Substitutions in a minibinder against a Sodalis DUF2732 family protein

The target is a DUF2732 family protein from Sodalis, or possibly one domain of it: MQNIDVHNTEINPSLHQLFIEARQEERRDHTYLMAMRLENWALDISRRRLGSSEAAELLRNAAETLLNQAQDID

The starting binder has 74 residues: DDDDDESEKIAALFDRLARRIRAIDEALDELEEEELASEGGEVPSVEDEESFGRFLIIAAVDLLREAVDILTSS

Here is the predicted structure of the unmutated complex.
Amino acid sequence: MQNIDVHNTEINPSLHQLFIEARQEERRDHTYLMAMRLENWALDISRRRLGSSEAAELLRNAAETLLNQAQDID
Amino acid sequence: DDDDDESEKIAALFDRLARRIRAIDEALDELEEEELASEGGEVPSVEDEESFGRFLIIAAVDLLREAVDILTSS
């Protein structure tokens, strides 16, 4: 046995499992929110009937907003 | 008319974006199952969460910039 308690599956698998599940739920929440943000931008373009130039500007601003959020994560 | 053509281009573009985001969500489900099944897995760190957030943002920015290139090219 290479770890001190590797074969001991009792437990605090509940703490390890709870941490993994919480992290993955947070990651799924962020992924879902990103998908919704992209869909909202698409709907905004459709509802406003934006031409290609106006849609490109909206999407360019969206990319800038996302990059600003990446700096906040740091 | 012209509005219908632009709407079709934008719809096709966002269909591609939605598929890319759904693929990320499915990959997260697979990673969670592997981590839960692998009791000996490492506990994720805060740096790992920052890396995921940054990855998601960069993937979305790349998709948005590709969309801008399509909308502004001839």

All structures and outcomes here are computed predictions, not measurements, and real binding may differ.

1. Relative to the starting design, our first template, would R54S/L64W be expected to raise or lower binding? Lower it sharply, most likely. Binder L64 sits among target L38, W41, L59, A62 and A63, while R54 only grazes the target. The mutant cannot be placed reliably. Tryptophan may be too bulky for that hydrophobic site, though neither substitution is tested alone.

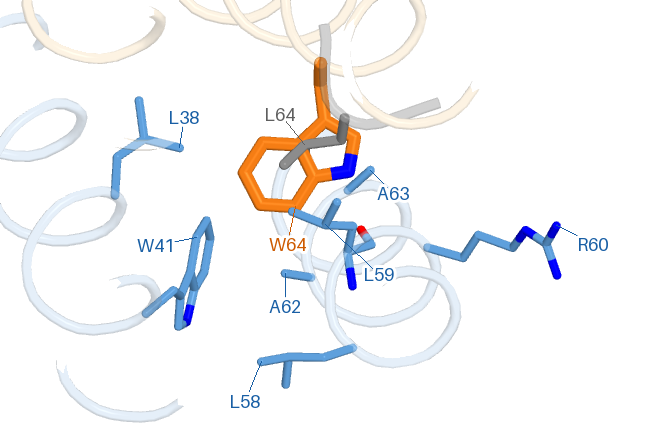
L64W near target L38, W41, L59 and A63, with the old side chain gray, the new one orange and target residues blue. Each close-up shows one of several predicted models, with close polar atoms joined by dashes; some don't hold up in repeat predictions, and the text doesn't count them.

2. So if I introduce E49L/F52N/I57L, does predicted binding go down? Yes, it drops steeply, and no dependable complex emerges. In the template's second helix, F52 rests against target R27, and I57 against target L66, Q69 and A70. Disturbing these contacts may outweigh any relief from removing the charge of binder E49 beside target E26.

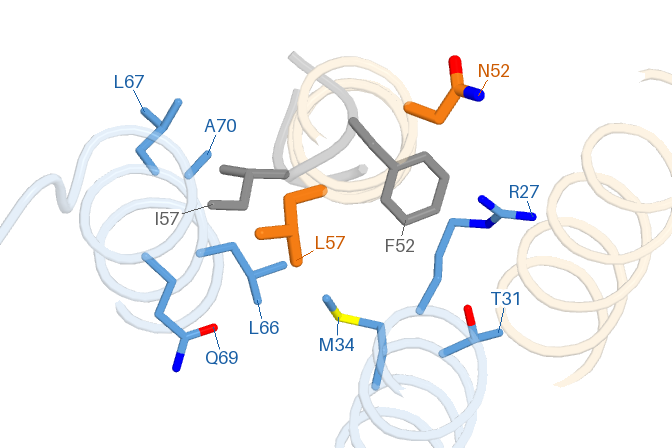
I57L and F52N with target R27, L66, Q69 and A70.

3. Is the F14M mutant an improvement over the template? Yes, a predicted improvement, and it becomes the new template. In the first helix, methionine keeps phenylalanine's contacts with target A42 and L59 but gives up L38 and I45. Nearby, binder E6 gains target G51 and binder I10 gains target A55, so the flexible side chain may let this end settle differently.

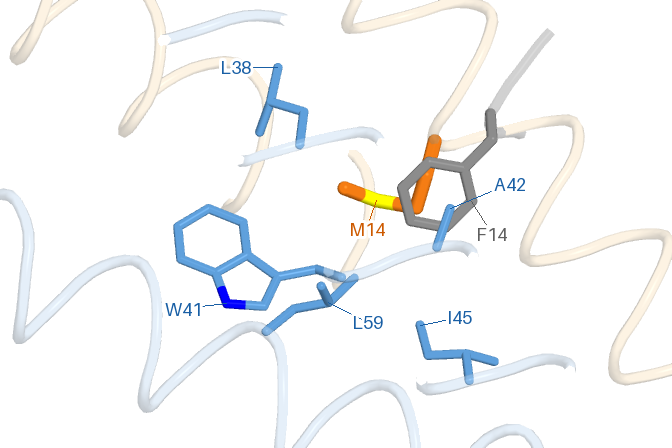
F14M among target L38, A42, I45 and L59.

4. Does I21V/F52N/A67G weaken or strengthen binding? It weakens it greatly in the prediction, leaving no credible bound arrangement. Binder I21 touches target M34, binder F52 meets target R27, and binder A67 skims target L59. All three side chains shrink, and glycine can destabilize a helix, but their effects cannot be separated.

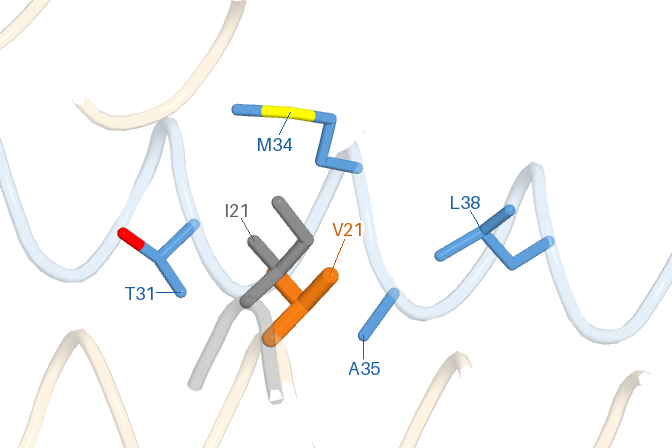
I21V beside target T31, M34, A35 and L38.

5. Is E6R/E49L/I57L something I'd regret ordering? Probably; predicted binding gets much worse, and the binder finds no settled position. Template E6 hydrogen-bonds to target S52, an arrangement arginine may be unable to copy. The other two substitutions also appear in mutant 2, so reshaping binder I57 against target L66 and A70 is another suspect.

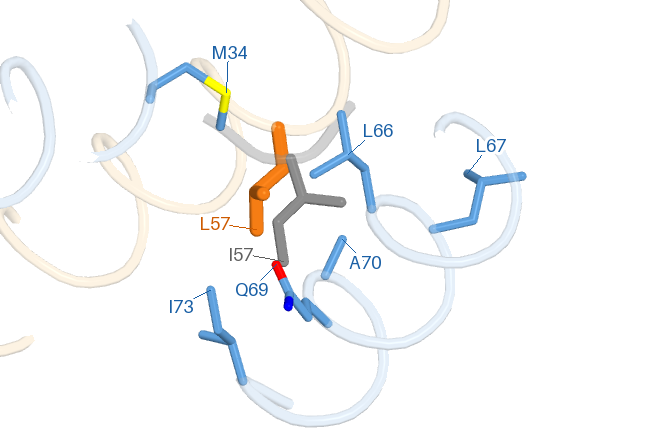
I57L facing target L66, Q69 and A70.

6. Is M14F/D25E a gain-of-affinity pair? No, it reduces predicted affinity. The restored phenylalanine adds target L38 and W41, while binder position 25 trades a salt bridge with target R28 for a hydrogen bond to Y32. Binder E6 and I10 also lose some packing at target G51, S52 and A55, which may offset the gains in this template.

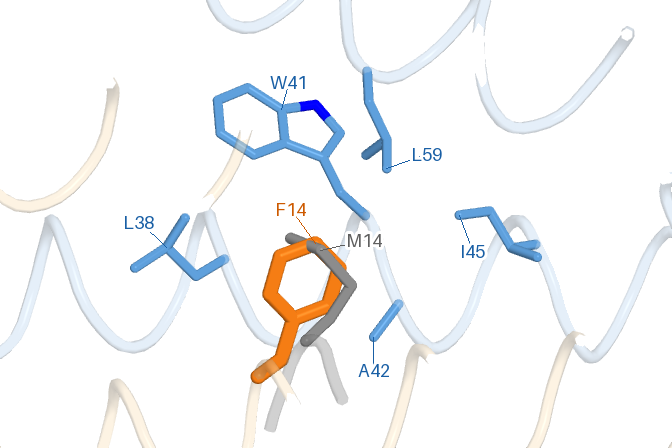
M14F among target L38, W41, A42 and L59.

7. Would I21A/D25E be expected to raise or lower binding relative to the template? Lower it, most likely, and by a lot. Alanine probably cannot reach target M34 as binder I21 does, and lengthening binder D25 may disturb its salt bridge to target R28. The modelled complex is too uncertain to check either idea.

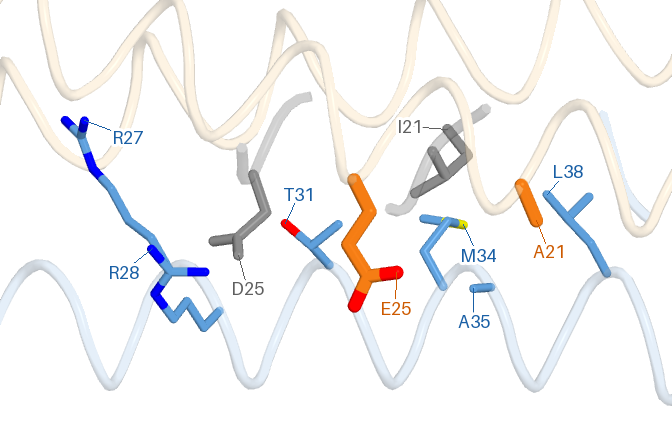
D25E and I21A with target R28, T31 and M34.

8. If I introduce P44D/L71F, does binding go down? Yes, it is predicted to fall a long way, with no trustworthy placement. P44, in the binder's loop, leans on target R23, and binder L71 fits against target S52, A55 and A56. An aromatic ring might crowd that surface, and losing proline might loosen the loop.

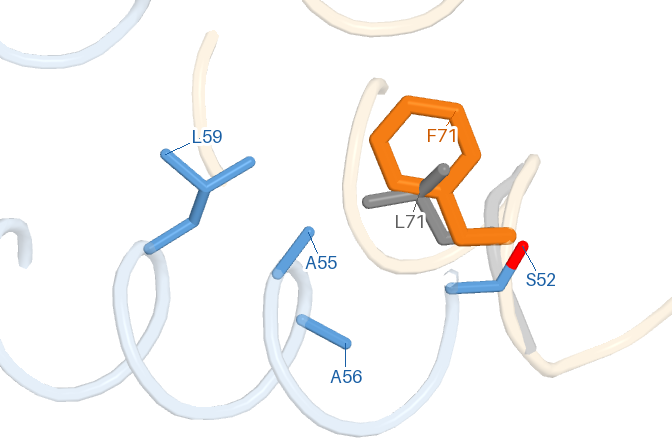
L71F against target S52, A55 and A56.

9. Does the E50R/G53E mutant improve on the template? Yes, computed binding improves, and both substitutions are carried forward. In the second helix, R50 retains the contact with target I73, and E53 now lies against that residue, which glycine hardly reached. Binder R54 also gains a salt bridge to target D74. Replacing glycine may steady the helix too, but the credit belongs to the pair.

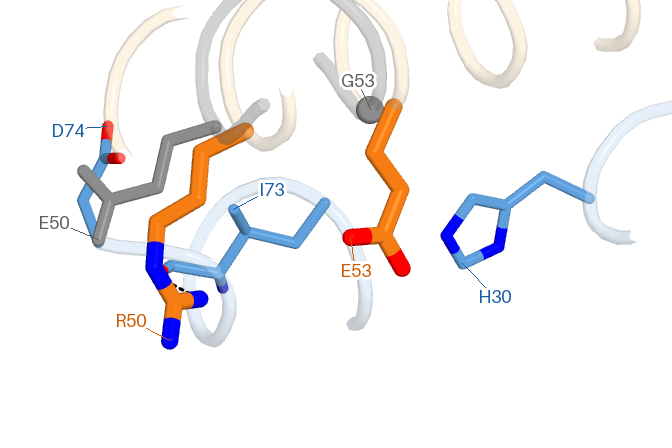
E50R and G53E near target H30, I73 and D74.

10. Does F52H/L56R weaken or strengthen binding? It weakens it, by prediction. Binder L56 covers target H30, T31 and M34, whereas arginine leaves that patch and brings its positive charge close to target R27, a likely repulsion. H52 has no lasting partner, and the binder's loop lets go of target F19 and R23.

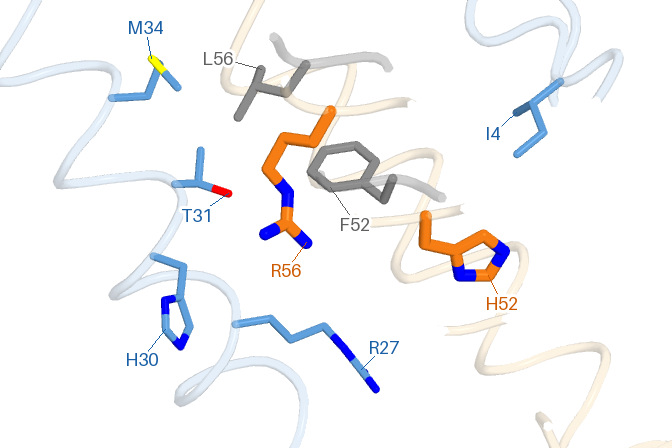
L56R and F52H with target R27, H30, T31 and M34.

11. Would I regret ordering V61L? Probably; modelled binding gets worse. Valine and leucine both touch target A63, L66 and L67 from the second helix, so the contacts alone do not explain the loss. One inference is that the helices approach too closely here to welcome a longer side chain.

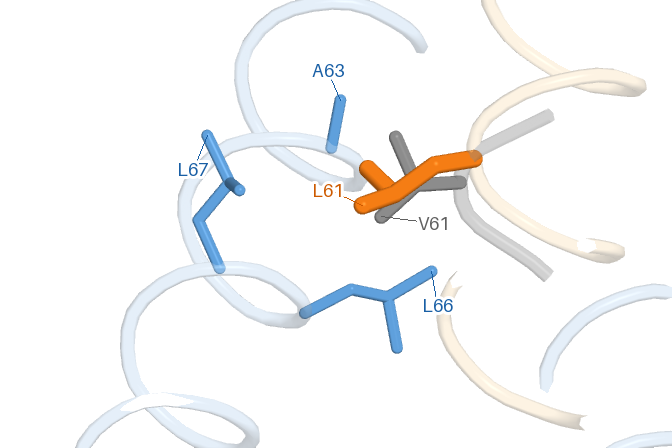
V61L against target A63, L66 and L67.

12. Is E35Y/F52W a gain-of-affinity pair? No, expected affinity falls. Tyrosine gives up the salt bridge from binder E35 to target R23 and finds no stable replacement, while tryptophan meets target R27 just as phenylalanine does. The bridge from binder R54 to target D74 also disappears, so lost charge pairing is a plausible cause.

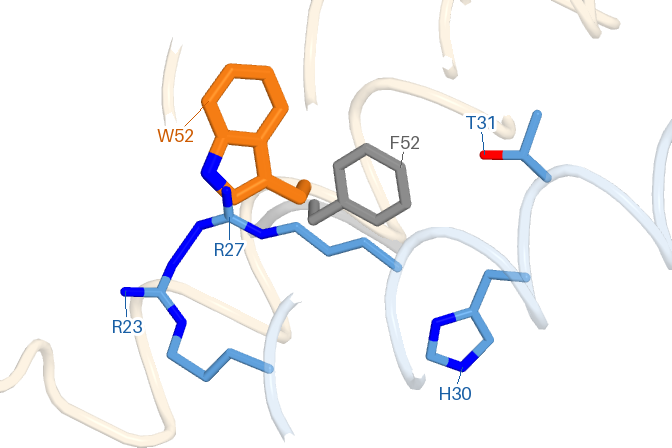
F52W beside target R23, R27 and H30.

13. Relative to the template, should D29I/A60K raise or lower binding? Raise it, most likely, and this mutant takes over as template. Binder I29 lies against target R28 in place of a salt bridge, and binder position 60 shifts from target M34 to L66. Binder I10 gains target G51 and S52, and binder M14 gains target I45, while the loop releases target F19 and R23. Such scattered changes suggest that the whole binder reseats.

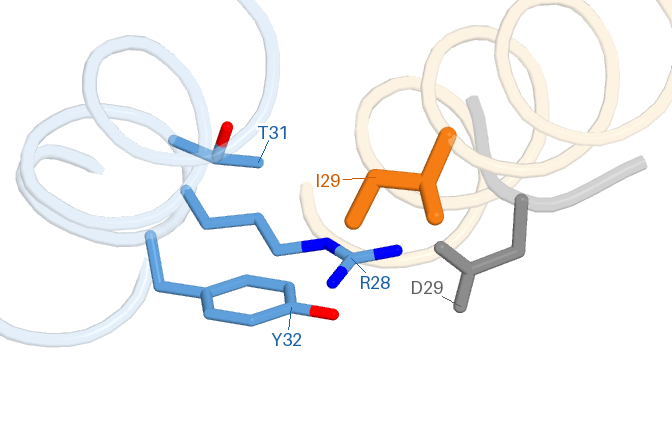
D29I near target R28, T31 and Y32, with the old binder overlaid on the new pose.

14. So if I introduce E33Q/F52N/T72D, does binding go down? No, it is predicted to hold about steady, and the template stays. Binder E33 loses its salt bridge to target R28, while D72 forms one with target R60, perhaps in compensation. Binder F52 has no consistent contact in this template, which may be why asparagine is tolerated here.

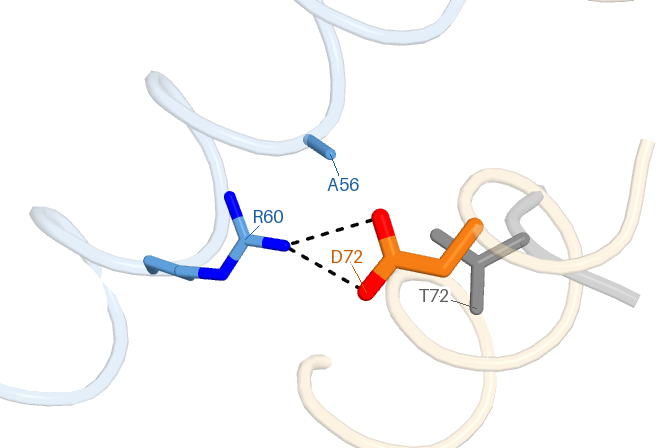
T72D beside target A56 and R60.

15. Is the D25W/L64Y mutant an improvement? No, it is a large predicted step backward, without a convincing complex. Binder D25 lies against target T31 and Y32, and binder L64 against target L38, A62 and A63. As in mutant 1, an aromatic ring at 64 may overfill the site, although W25 could also be responsible.

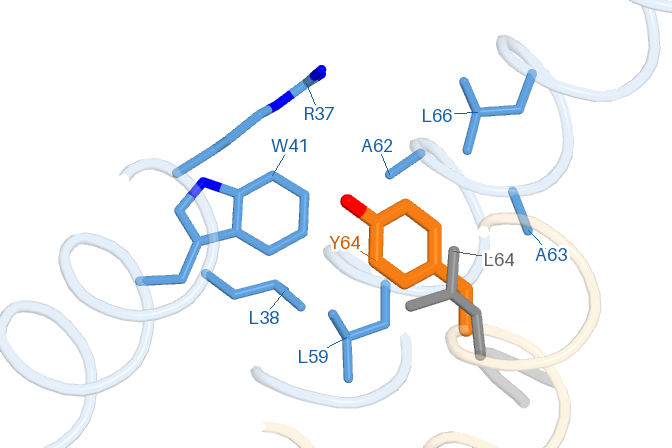
L64Y among target L38, W41, A62 and A63.

16. Does D25Q/L28Y/E49Y weaken or strengthen binding? It weakens modelled binding severely. Binder Q25 hydrogen-bonds to target T31 and Y49 to target R27, while Y28 loses leucine's faint contact with that arginine. The first helix also loses packing at target Y32, A35 and A55. These losses may matter, but the contacts do not readily explain so large a drop.

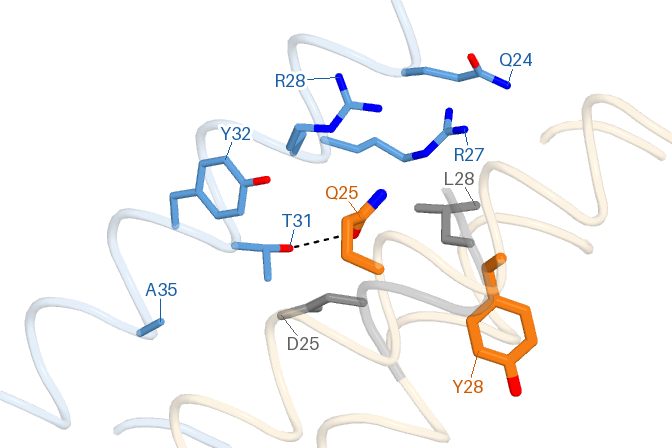
D25Q and L28Y with target R27, R28, T31 and Y32.

17. Is S7A something I'd regret ordering? Not really; predicted binding is about unchanged, and we keep the template. Early in the first helix, alanine preserves serine's contacts with target I45 and R49 but cannot make its hydrogen bond to the backbone of target L50. That bond therefore seems to contribute little.

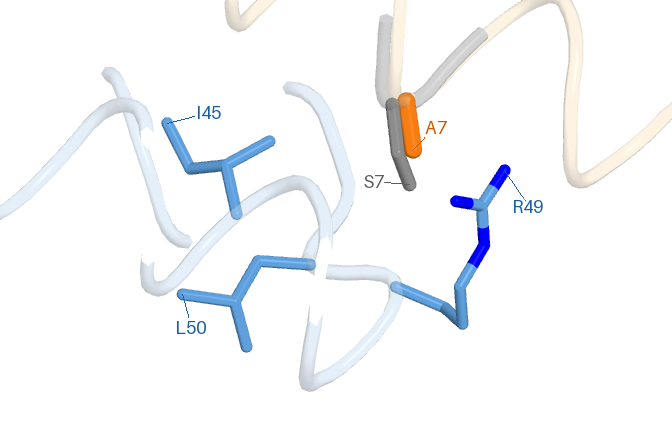
S7A near target I45, R49 and L50.

18. Is M14F/D25E/V61A a gain-of-affinity combination? Yes, predicted affinity improves, and it becomes the template. Binder F14 keeps methionine's partners, target W41, A42, I45, A55 and L59. The longer E25 adds a salt bridge to target R27 and a hydrogen bond to T31, and the smaller A61 adds target A63, perhaps by allowing a closer approach. M14F/D25E fares worse in mutant 6, but the template has changed since, so V61A cannot take sole credit.

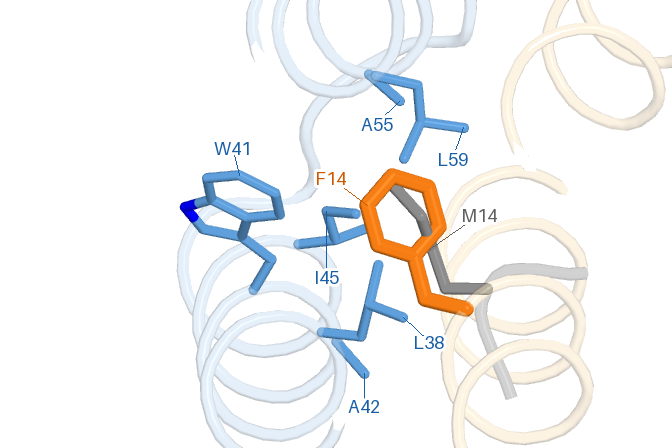
M14F among target W41, A42, I45, A55 and L59.

19. Would V46E/I58L be expected to raise or lower binding? Neither; it would likely stay much the same, so the template stands. In the second helix, E46 loses valine's contact with target F19, and L58 touches target A70 as isoleucine does. The F19 contact appears dispensable here.

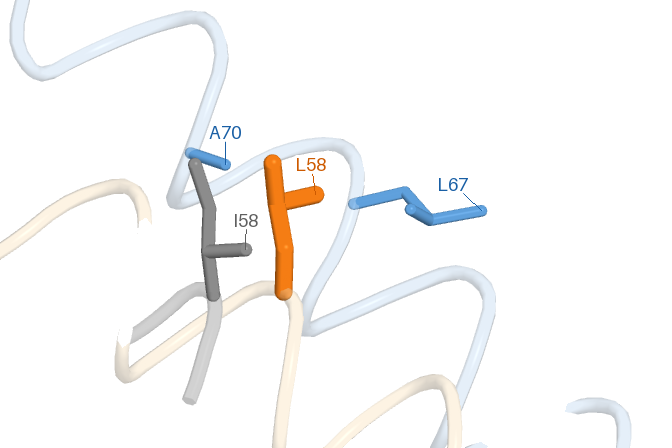
I58L beside target L67 and A70.

The best design overall is mutant 18, predicted to bind far better than the start. It carries D25E/D29I/E50R/G53E/A60K/V61A, with F14 restored.

Its sequence is: DDDDDESEKIAALFDRLARRIRAIEEALIELEEEELASEGGEVPSVEDERSFERFLIIAKADLLREAVDILTSS

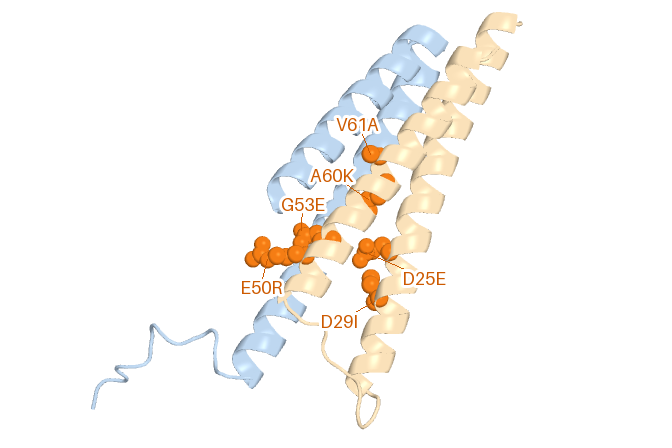
The whole final complex, with the target pale blue, the binder pale orange and side chains that differ from the start as orange spheres.

What, then, does this target want from a binder? The predictions favor two helices presenting a long hydrophobic face. On the first, binder I10, F14, L17 and I21 cover target M34, L38, W41, A42, I45 and L59, with phenylalanine or methionine serving at 14 according to context. On the second, binder I57, A61, L64, V68 and L71 follow the target helix from A70 back to S52. Aliphatic side chains appear to suit this row, with a small one at 61.

Around that core, the predictions favor acidic side chains at binder 25, 32 and 53, facing target R23, R27 and R28. They also favor E50R/G53E beside target I73, and D29I/A60K, though each is supported only as a pair.

They argue against leucine at binder 61 and, less certainly because other substitutions come along, against aromatic rings at 64 or 71, smaller residues at 21, leucine at 57, and arginine at 56 near target R27. Added hydrogen bonds alone do not ensure better predicted binding, so preserve the hydrophobic fit first and judge each substitution in the template that will carry it.